# A nanobody against a bacterial cupin

Target, a bacterial cupin: MKKITVKRLEDEELCKRGIFSWPIWEKEVSKFSWIYSEEEACYIVDGKATVTPLDGQHAISVSSGDYVVFPAGLECIWEIHEAIKKHFNFE

Starting nanobody: QVKLEESGGGLVQAGGSLRLSCAASGRTVSDYTFGWFRQTPGKERELVAAIARNPSKTHYADSVKGRFTISRDNAKSTVYLQMNSLKPEDTAVYYCAAQEYREAKIYWGPGTQVTVSS

The two are predicted to dock like this:
């Protein structure tokens, strides 16, 4: 199974990893399907969403401050409850 | 927006090969990530293979690893699925899907039938 990981990083670690220089993605309240053709790491700056994997894993909630890694091959449904702003990176 | 059309499906004997093509029109392929999905009647659609904008980054369902290869030719706006060592359980309608990161939407082709006889 491909597992989504969520954790909270200290500010010092965020700076060390250069997360705030990663490109920004923003999306309004919406619901859409997504396929991860490669691993994506992201940091949620603002907003709230539920991500539901289609492979039987439990849905997760993501919100401001979360560091999230989506595995390659994951198919999921994003449901954005409050407009999302996130930094993202592949690798 | 992008329109997708699959081709290359058909009837083949077990152990045989087929190459599916997905022609993308309306935009260049280089901005999109692609996937091949398949569906049998009464079952949910399943991901078979995916390819990122970087064509060296690919993913395969366990059931097809080592037998199927996804590739892309950005100059021809075409994505391929080479299917080798076909089995009867590979019988399905195969769909091409495309997505561009900013659009938050998956575009689907109409599908092409692959039938593998024993």
């Amino acid at each position: 199974m491909k597992k989504i990981t969520v954790k909270r990083l200290e500010d010092e670690e965020l700076c060390k990893r250069g997360i705030f220089s990663w490109p920004i993605w923003e999306k309004e309240v919406s619901k859409f399907s997504w396929i991860y053709s490669e691993e994506e790491a992201c940091y949620i700056v603002d907003g709230k969403a539920t991500v539901t994997p289609l492979d039987g894993q439990h849905a997760i909630s993501v919100s401001s401050g979360d560091y999230v890694v989506f595995p390659a091959g994951l198919e999921c449904i994003w449901e954005i409850h409050e407009a999302i702003k996130k930094h993202f990176n592949f690798e | 927006q992008v329109k997708l059309e699959e081709s290359g499906g058909g009837l083949v004997q077990a152990g045989g090969s087929l190459r599916l093509s997905c022609a993308a029109s309306g935009r260049t392929v280089s901005d999109y990530t692609f996937g091949w999905f398949r569906q049998t009647p009464g079952k949910e659609r399943e991901l078979v293979a995916a390819i990122a904008r970087n064509p060296s980054k690919t993913h395969y369902a366990d059931s097809v690893k080592g037998r199927f290869t996804i590739s892309r030719d950005n100059a021809k706006s075409t994505v391929y699925l080479q299917m080798n060592s076909l089995k009867p359980e590979d019988t399905a309608v195969y769909y091409c899907a495309a997505q561009e990161y900013r659009e938050a939407k998956i575009y689907w082709g109409p599908g092409t039938q692959v039938t593998v006889s024993s």

The site is made of the target's strand residues W25, K27, F32, W34, I35, Y36, G73, E75 and F88, together with its loop residues S37, E38, A72 and F90. The nanobody meets it mainly with CDR2, CDR3 and part of the framework. Numbering is sequential along each chain and follows no antibody scheme.

Every structure and binding outcome here is computed, and none is measured. Each trial makes one change to the template, meaning the best design so far, and is judged against it.

## CDR3 and the surface around target W34

Trial 1. How does K105L, in CDR3, look for binding?

Result: promising, as predicted binding improves. Both lysine and leucine only graze target W34. The change trades a positive charge for a hydrophobic side chain at the edge of the interface, but the contacts do not explain the gain. L105 enters the template.

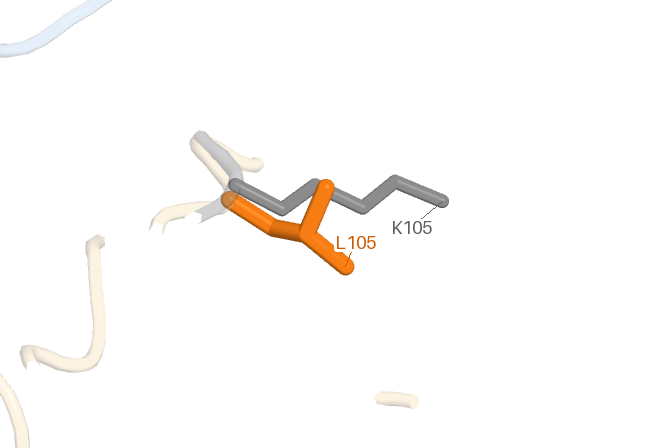
K105L has no target residue near enough to draw; in the close-ups, old side chains are gray, new ones orange and target residues blue. Only one of the repeated predictions is pictured each time, with dashes for its possible hydrogen bonds; the description keeps to bonds found in a majority of the models.

Trial 2. What does E100Y, in the same loop, do to affinity?

Result: it lowers the predicted affinity. Tyrosine, like the glutamate it replaces, hardly reaches target W34. Next door, however, the binder's Y101 loses its backbone hydrogen bond to target W25 and its packing against W25 and W34. The new ring seems to unsettle its neighbour while adding nothing itself.

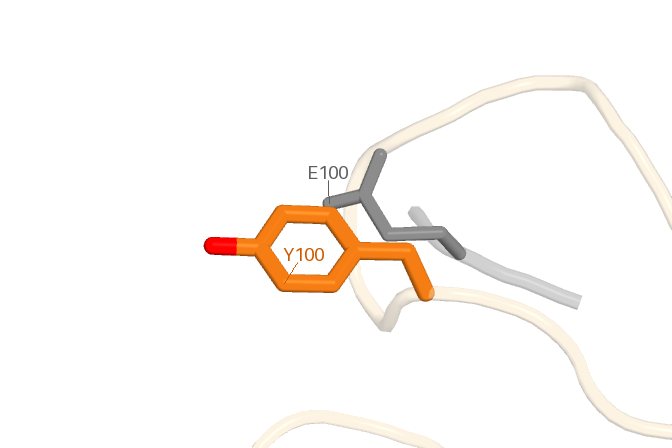
E100Y, with no target residue close enough to be drawn.

Trial 3. What is the consequence of Y101R, also in CDR3?

Result: decline, and a steep one in the prediction. The tyrosine lies against target W25, W34, E40, F88 and F90. It hydrogen bonds to E40 and K86, and through its backbone to W25. With arginine, the binder has no reliable modelled position. Although E40 offers an opposite charge, this largely aromatic patch may be a poor home for a charged group.

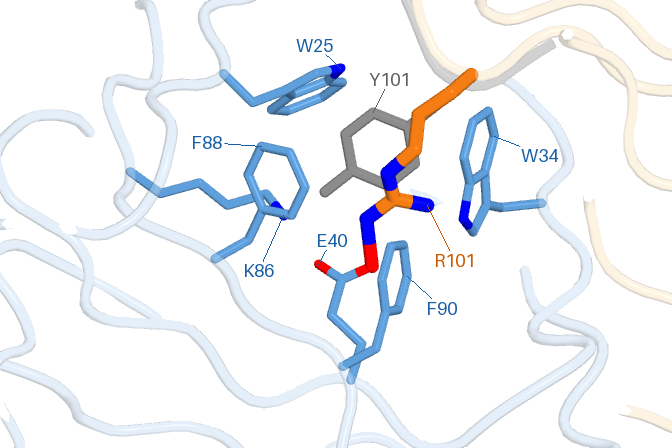
Y101R with target W25, W34, E40, K86, F88 and F90.

Trial 4. Is I106Y, further along CDR3, a gain, a loss or neutral?

Result: a large predicted loss. Isoleucine rests on target S33, W34 and I35. Tyrosine packs only on I35, though it adds a hydrogen bond to that residue's backbone. In the framework, the binder's F37 leaves target E75 and its L47 leaves G73. The larger ring probably shifts how the nanobody sits.

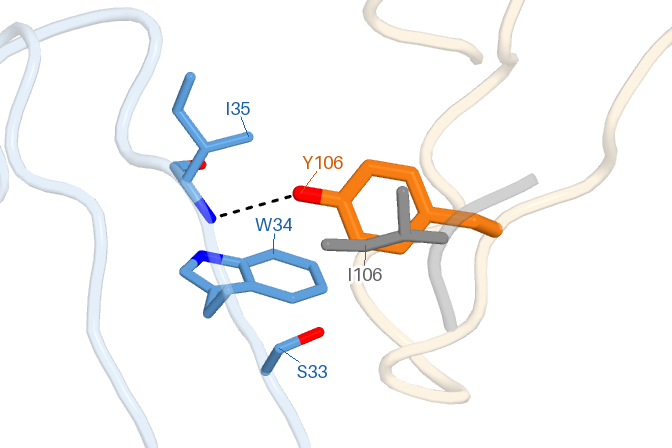
I106Y with target S33, W34 and I35.

Trial 5. Is Q99V, near the start of CDR3, harmful or helpful?

Result: very harmful, according to the prediction. Glutamine packs on target W34 and I35 and hydrogen bonds to the I35 backbone. Valine is shorter and has no polar group to make such a bond, which may be why no dependable complex emerges.

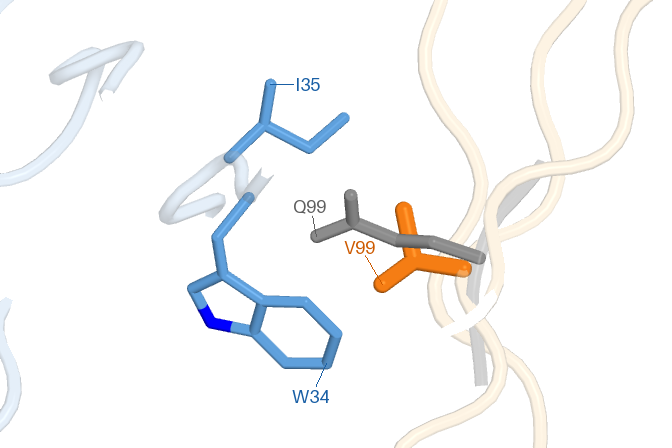
Q99V with target W34 and I35.

Trial 6. Suppose a colleague thinks Y101F binds more poorly than the template. Do you agree?

Result: the prediction sides with the colleague, by a wide margin. Phenylalanine keeps the ring but lacks the hydroxyl that lets tyrosine bond to target E40 and K86, and the binder's placement becomes uncertain. With no trustworthy contacts to compare, we cannot tell whether those bonds account for the drop.

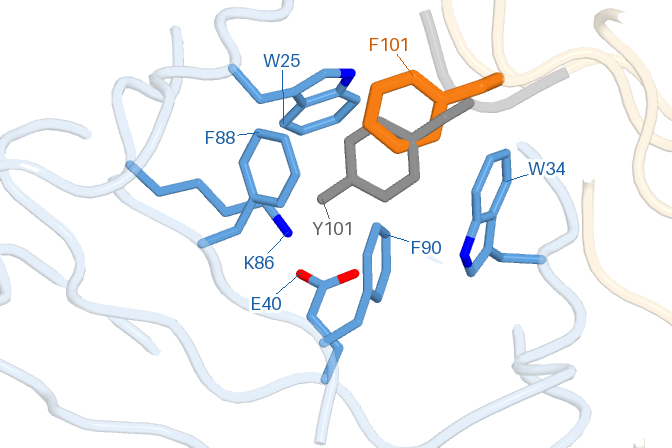
Y101F with target W25, W34, E40, K86, F88 and F90.

## The target backbone around I35

Trial 7. How does T33Q, in CDR1, look for binding?

Result: poor, as modelled binding deteriorates. Threonine only brushes target S37. Glutamine packs on it and hydrogen bonds to its side chain and to the backbones of I35 and S37, while the binder's Q99 gains a bond to the target's S33 backbone. But the binder's K57 loses its salt bridge with target E38, and Q99 stops packing on I35. The new bonds apparently do not repay what they disturb.

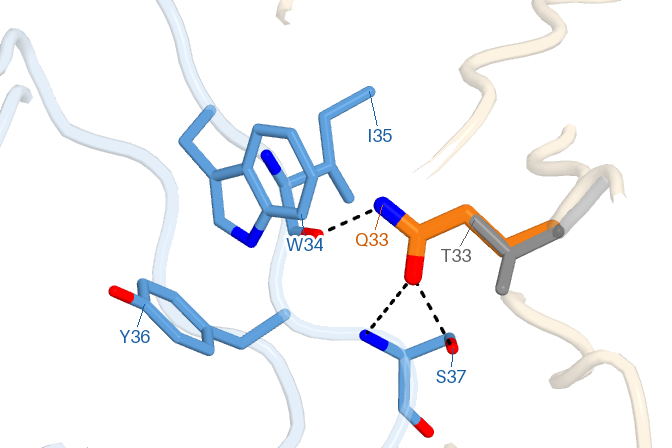
T33Q with target W34, I35, Y36 and S37.

Trial 8. Back in CDR3, what does Q99L do to affinity?

Result: the computed affinity falls. Leucine still packs on target W34 and I35 but cannot bond to the I35 backbone. The binder's F37 also loses contact with target E75, and Y101 loses its packing on W25 and its bond to E40. Taken with valine, this suggests that position 99 needs both reach and a polar tip.

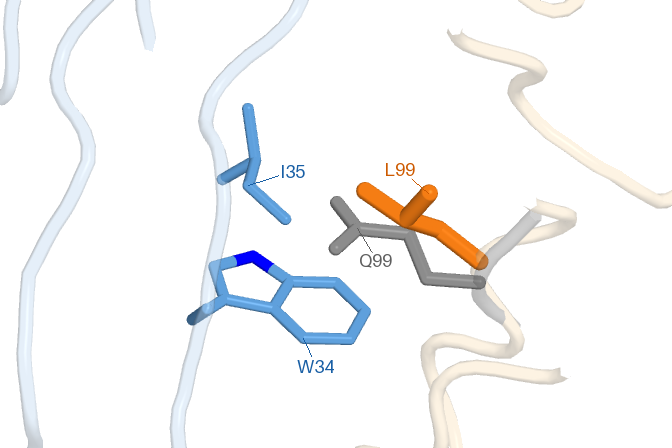
Q99L with target W34 and I35.

## CDR2 beside target A72 and G73

Trial 9. What follows from H59N, in CDR2?

Result: decline, in predicted binding. Asparagine packs on target A72 and G73, just as histidine does, so the contacts offer no clear cause. Alanine and glycine have no polar side chains, and an amide may be poorly compensated for giving up water there.

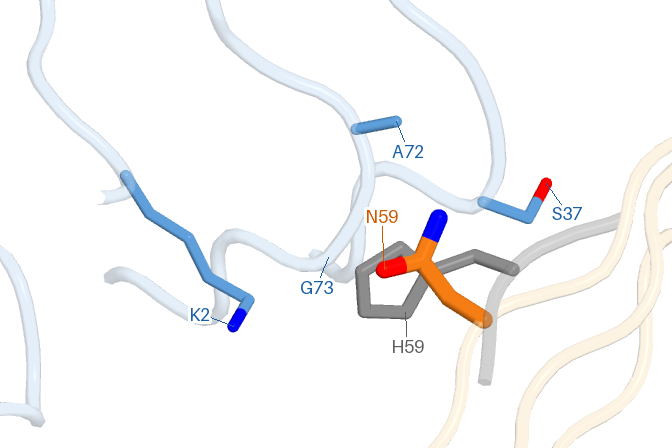
H59N with target K2, S37, A72 and G73.

Trial 10. How would you label H59V: gain, loss or neutral?

Result: a predicted gain. Valine also packs on target A72 and G73, and the design comes out ahead even though the binder's L47 loses contact with G73. Since all three side chains tried here touch the same residues, the likely difference is chemical: a compact nonpolar group suits this surface better than a polar one. V59 joins L105 in the template.

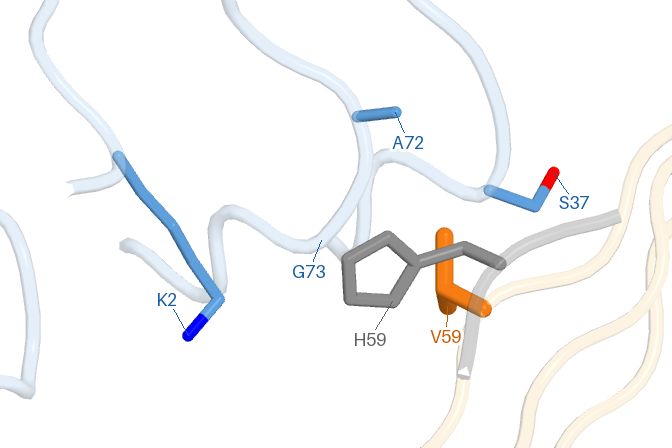
H59V with target K2, S37, A72 and G73.

## The aromatic patch and the loop at target E38

Trial 11. Is L105K, which restores the original CDR3 lysine, harmful or helpful?

Result: neither, apparently, as predicted binding is about the same. Again, both residues only skim target W34. The advantage leucine shows in the first trial does not reappear with V59 present, so we should not treat it as essential. The template keeps L105.

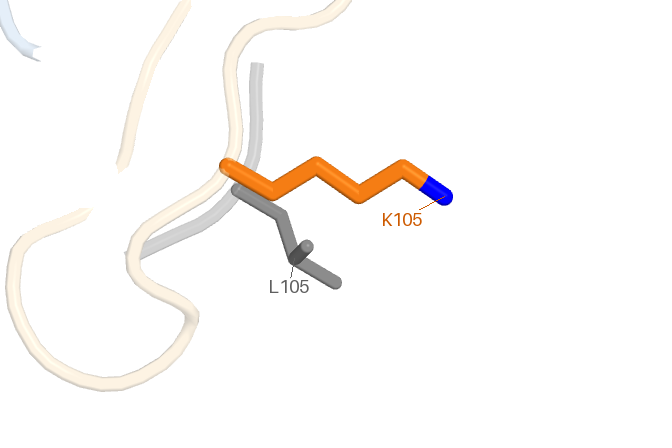
L105K, with no target residue close enough to be drawn.

Trial 12. Would a colleague be right to expect poorer binding from A104M, in CDR3?

Result: yes, the prediction is poorer. Alanine packs on target F32, and methionine extends that contact to W25 and W34. Methionine often pairs well with aromatic rings, but here the extra bulk may strain the fit of the loop. Touching more of the target does not guarantee a better design.

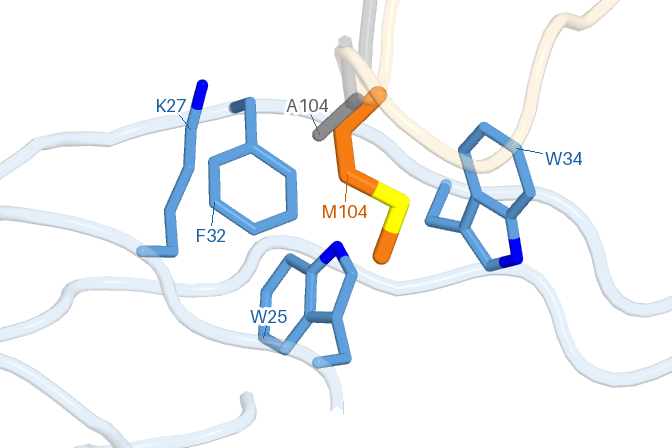
A104M with target W25, K27, F32 and W34.

Trial 13. How does Y101N, in CDR3, look for binding?

Result: very poor, with a sharp fall in predicted binding. No credible arrangement of the complex is found. Asparagine can make hydrogen bonds, but it is probably too short and polar to replace tyrosine's packing against target W34, F88 and F90.

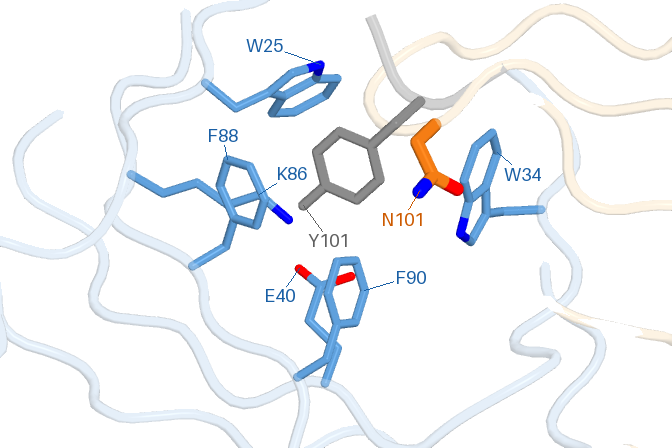
Y101N, laid onto the template's pose, with target W25, W34, E40, K86, F88 and F90.

Trial 14. What does A52L, in CDR2, do to affinity?

Result: it greatly lowers the expected affinity. Alanine sits against target E38, whereas with leucine the binder finds no convincing position. A plausible reading is that there is room for a methyl group beside this charged loop residue, but not for a bulky hydrophobic branch.

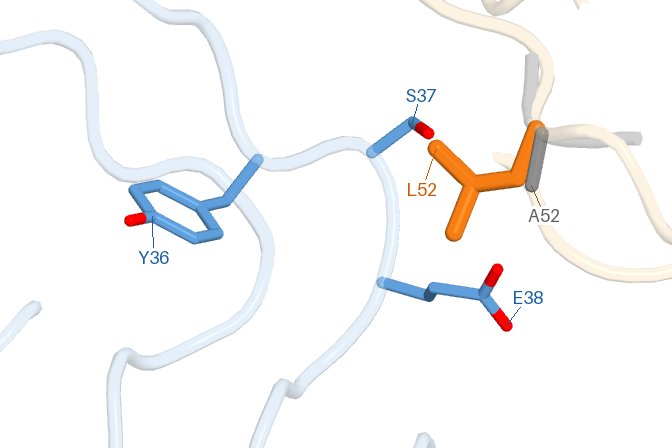
A52L, laid onto the template's pose, with target Y36, S37 and E38.

Trial 15. Which word describes the consequence of A104F, in CDR3?

Result: decline, predicted to be severe. Alanine's modest contact with target F32 gives way to a complex too uncertain to interpret. Both larger residues tried here do worse, and the rigid ring does worse than flexible methionine, which points to limited space.

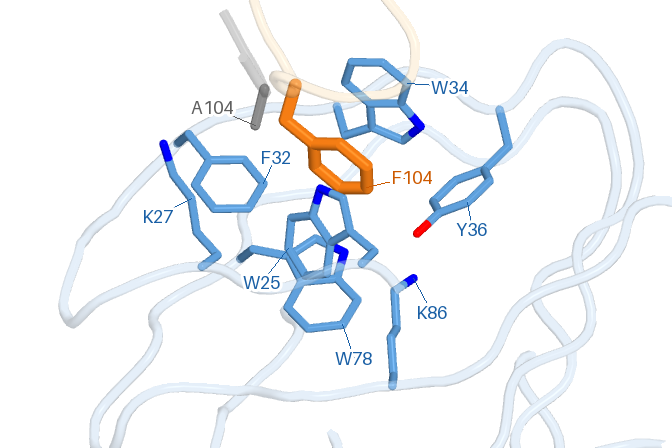
A104F with target W25, K27, F32, W34, Y36, W78 and K86.

Trial 16. Is Y101M, in CDR3, a gain, a loss or neutral?

Result: a gain in predicted binding. Methionine keeps the backbone bond to target W25 and the packing on W34, F88 and F90. It gives up packing on W25 and E40 and the bonds to E40 and K86, while the binder's A104 picks up contact with W34. M101 is carried forward.

Tyrosine's side-chain hydrogen bonds are therefore dispensable in this model. Perhaps a flexible nonpolar chain can adapt to the surrounding rings, while a rigid ring is tolerated only with a hydroxyl to satisfy its polar neighbours. That would fit phenylalanine, as well as the charged arginine and short asparagine, but it remains an inference.

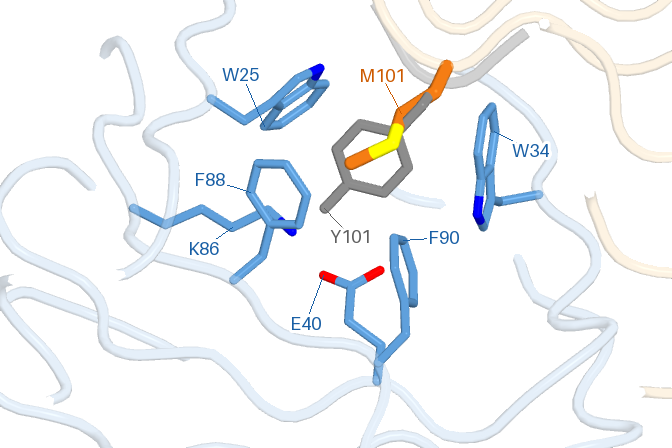
Y101M with target W25, W34, E40, K86, F88 and F90.

Trial 17. Is R102P, at the next CDR3 position, harmful or helpful?

Result: harmful, going by the prediction. R102 hydrogen bonds to target W25 through its backbone, whereas proline scarcely meets W25. Proline has no backbone NH to donate and restricts the shape of the loop, and either could cost that bond. The template keeps R102.

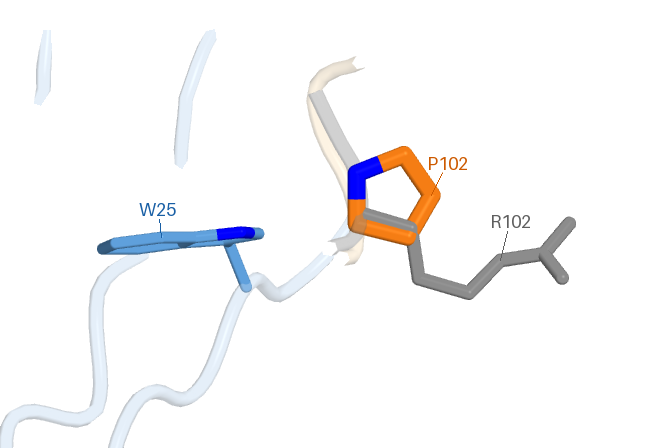
R102P with target W25.

## The whole interface

The best design carries H59V, Y101M and K105L. It is predicted to bind far better than the starting nanobody, with a confidently modelled interface.

Final sequence: QVKLEESGGGLVQAGGSLRLSCAASGRTVSDYTFGWFRQTPGKERELVAAIARNPSKTVYADSVKGRFTISRDNAKSTVYLQMNSLKPEDTAVYYCAAQEMREALIYWGPGTQVTVSS

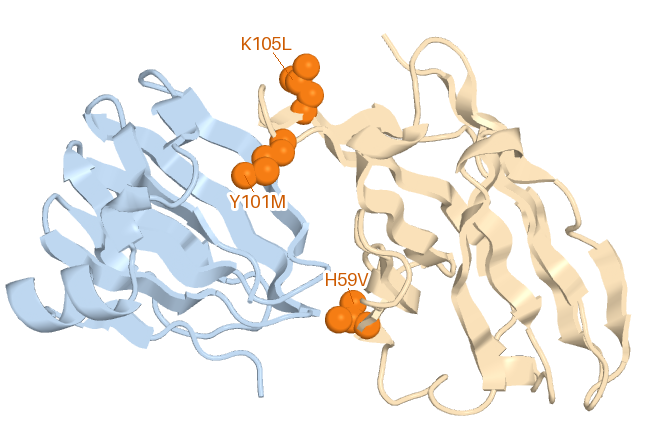
The final complex, with the target pale blue, the binder pale orange and the side chains that differ from the start as orange spheres.

What does this target want from a binder? The predictions favor a CDR3 that combines backbone hydrogen bonds with well-fitted packing. The backbones of binder M101 and R102 bond to target W25, and that of E103 to K27. Position 101 does best with flexible, nonpolar methionine against W34, F88 and F90. Position 99 favors glutamine, which bonds to the I35 backbone, and position 104 favors a small alanine against F32 and W34.

In CDR2, the predictions favor nonpolar valine at 59, against target S37, A72 and G73, and a small alanine at 52, beside E38. Binder A50 and K57 also pack on that loop, while framework F37 and L47 cover target I35, though no trial varies these residues.

The predictions argue against extra bulk at binder positions 33, 52, 100, 104 and 106, against valine or leucine at 99, and against proline at 102. They also disfavor asparagine at 59 and arginine, asparagine or phenylalanine at 101. Position 105 appears to tolerate either lysine or leucine once V59 is in place.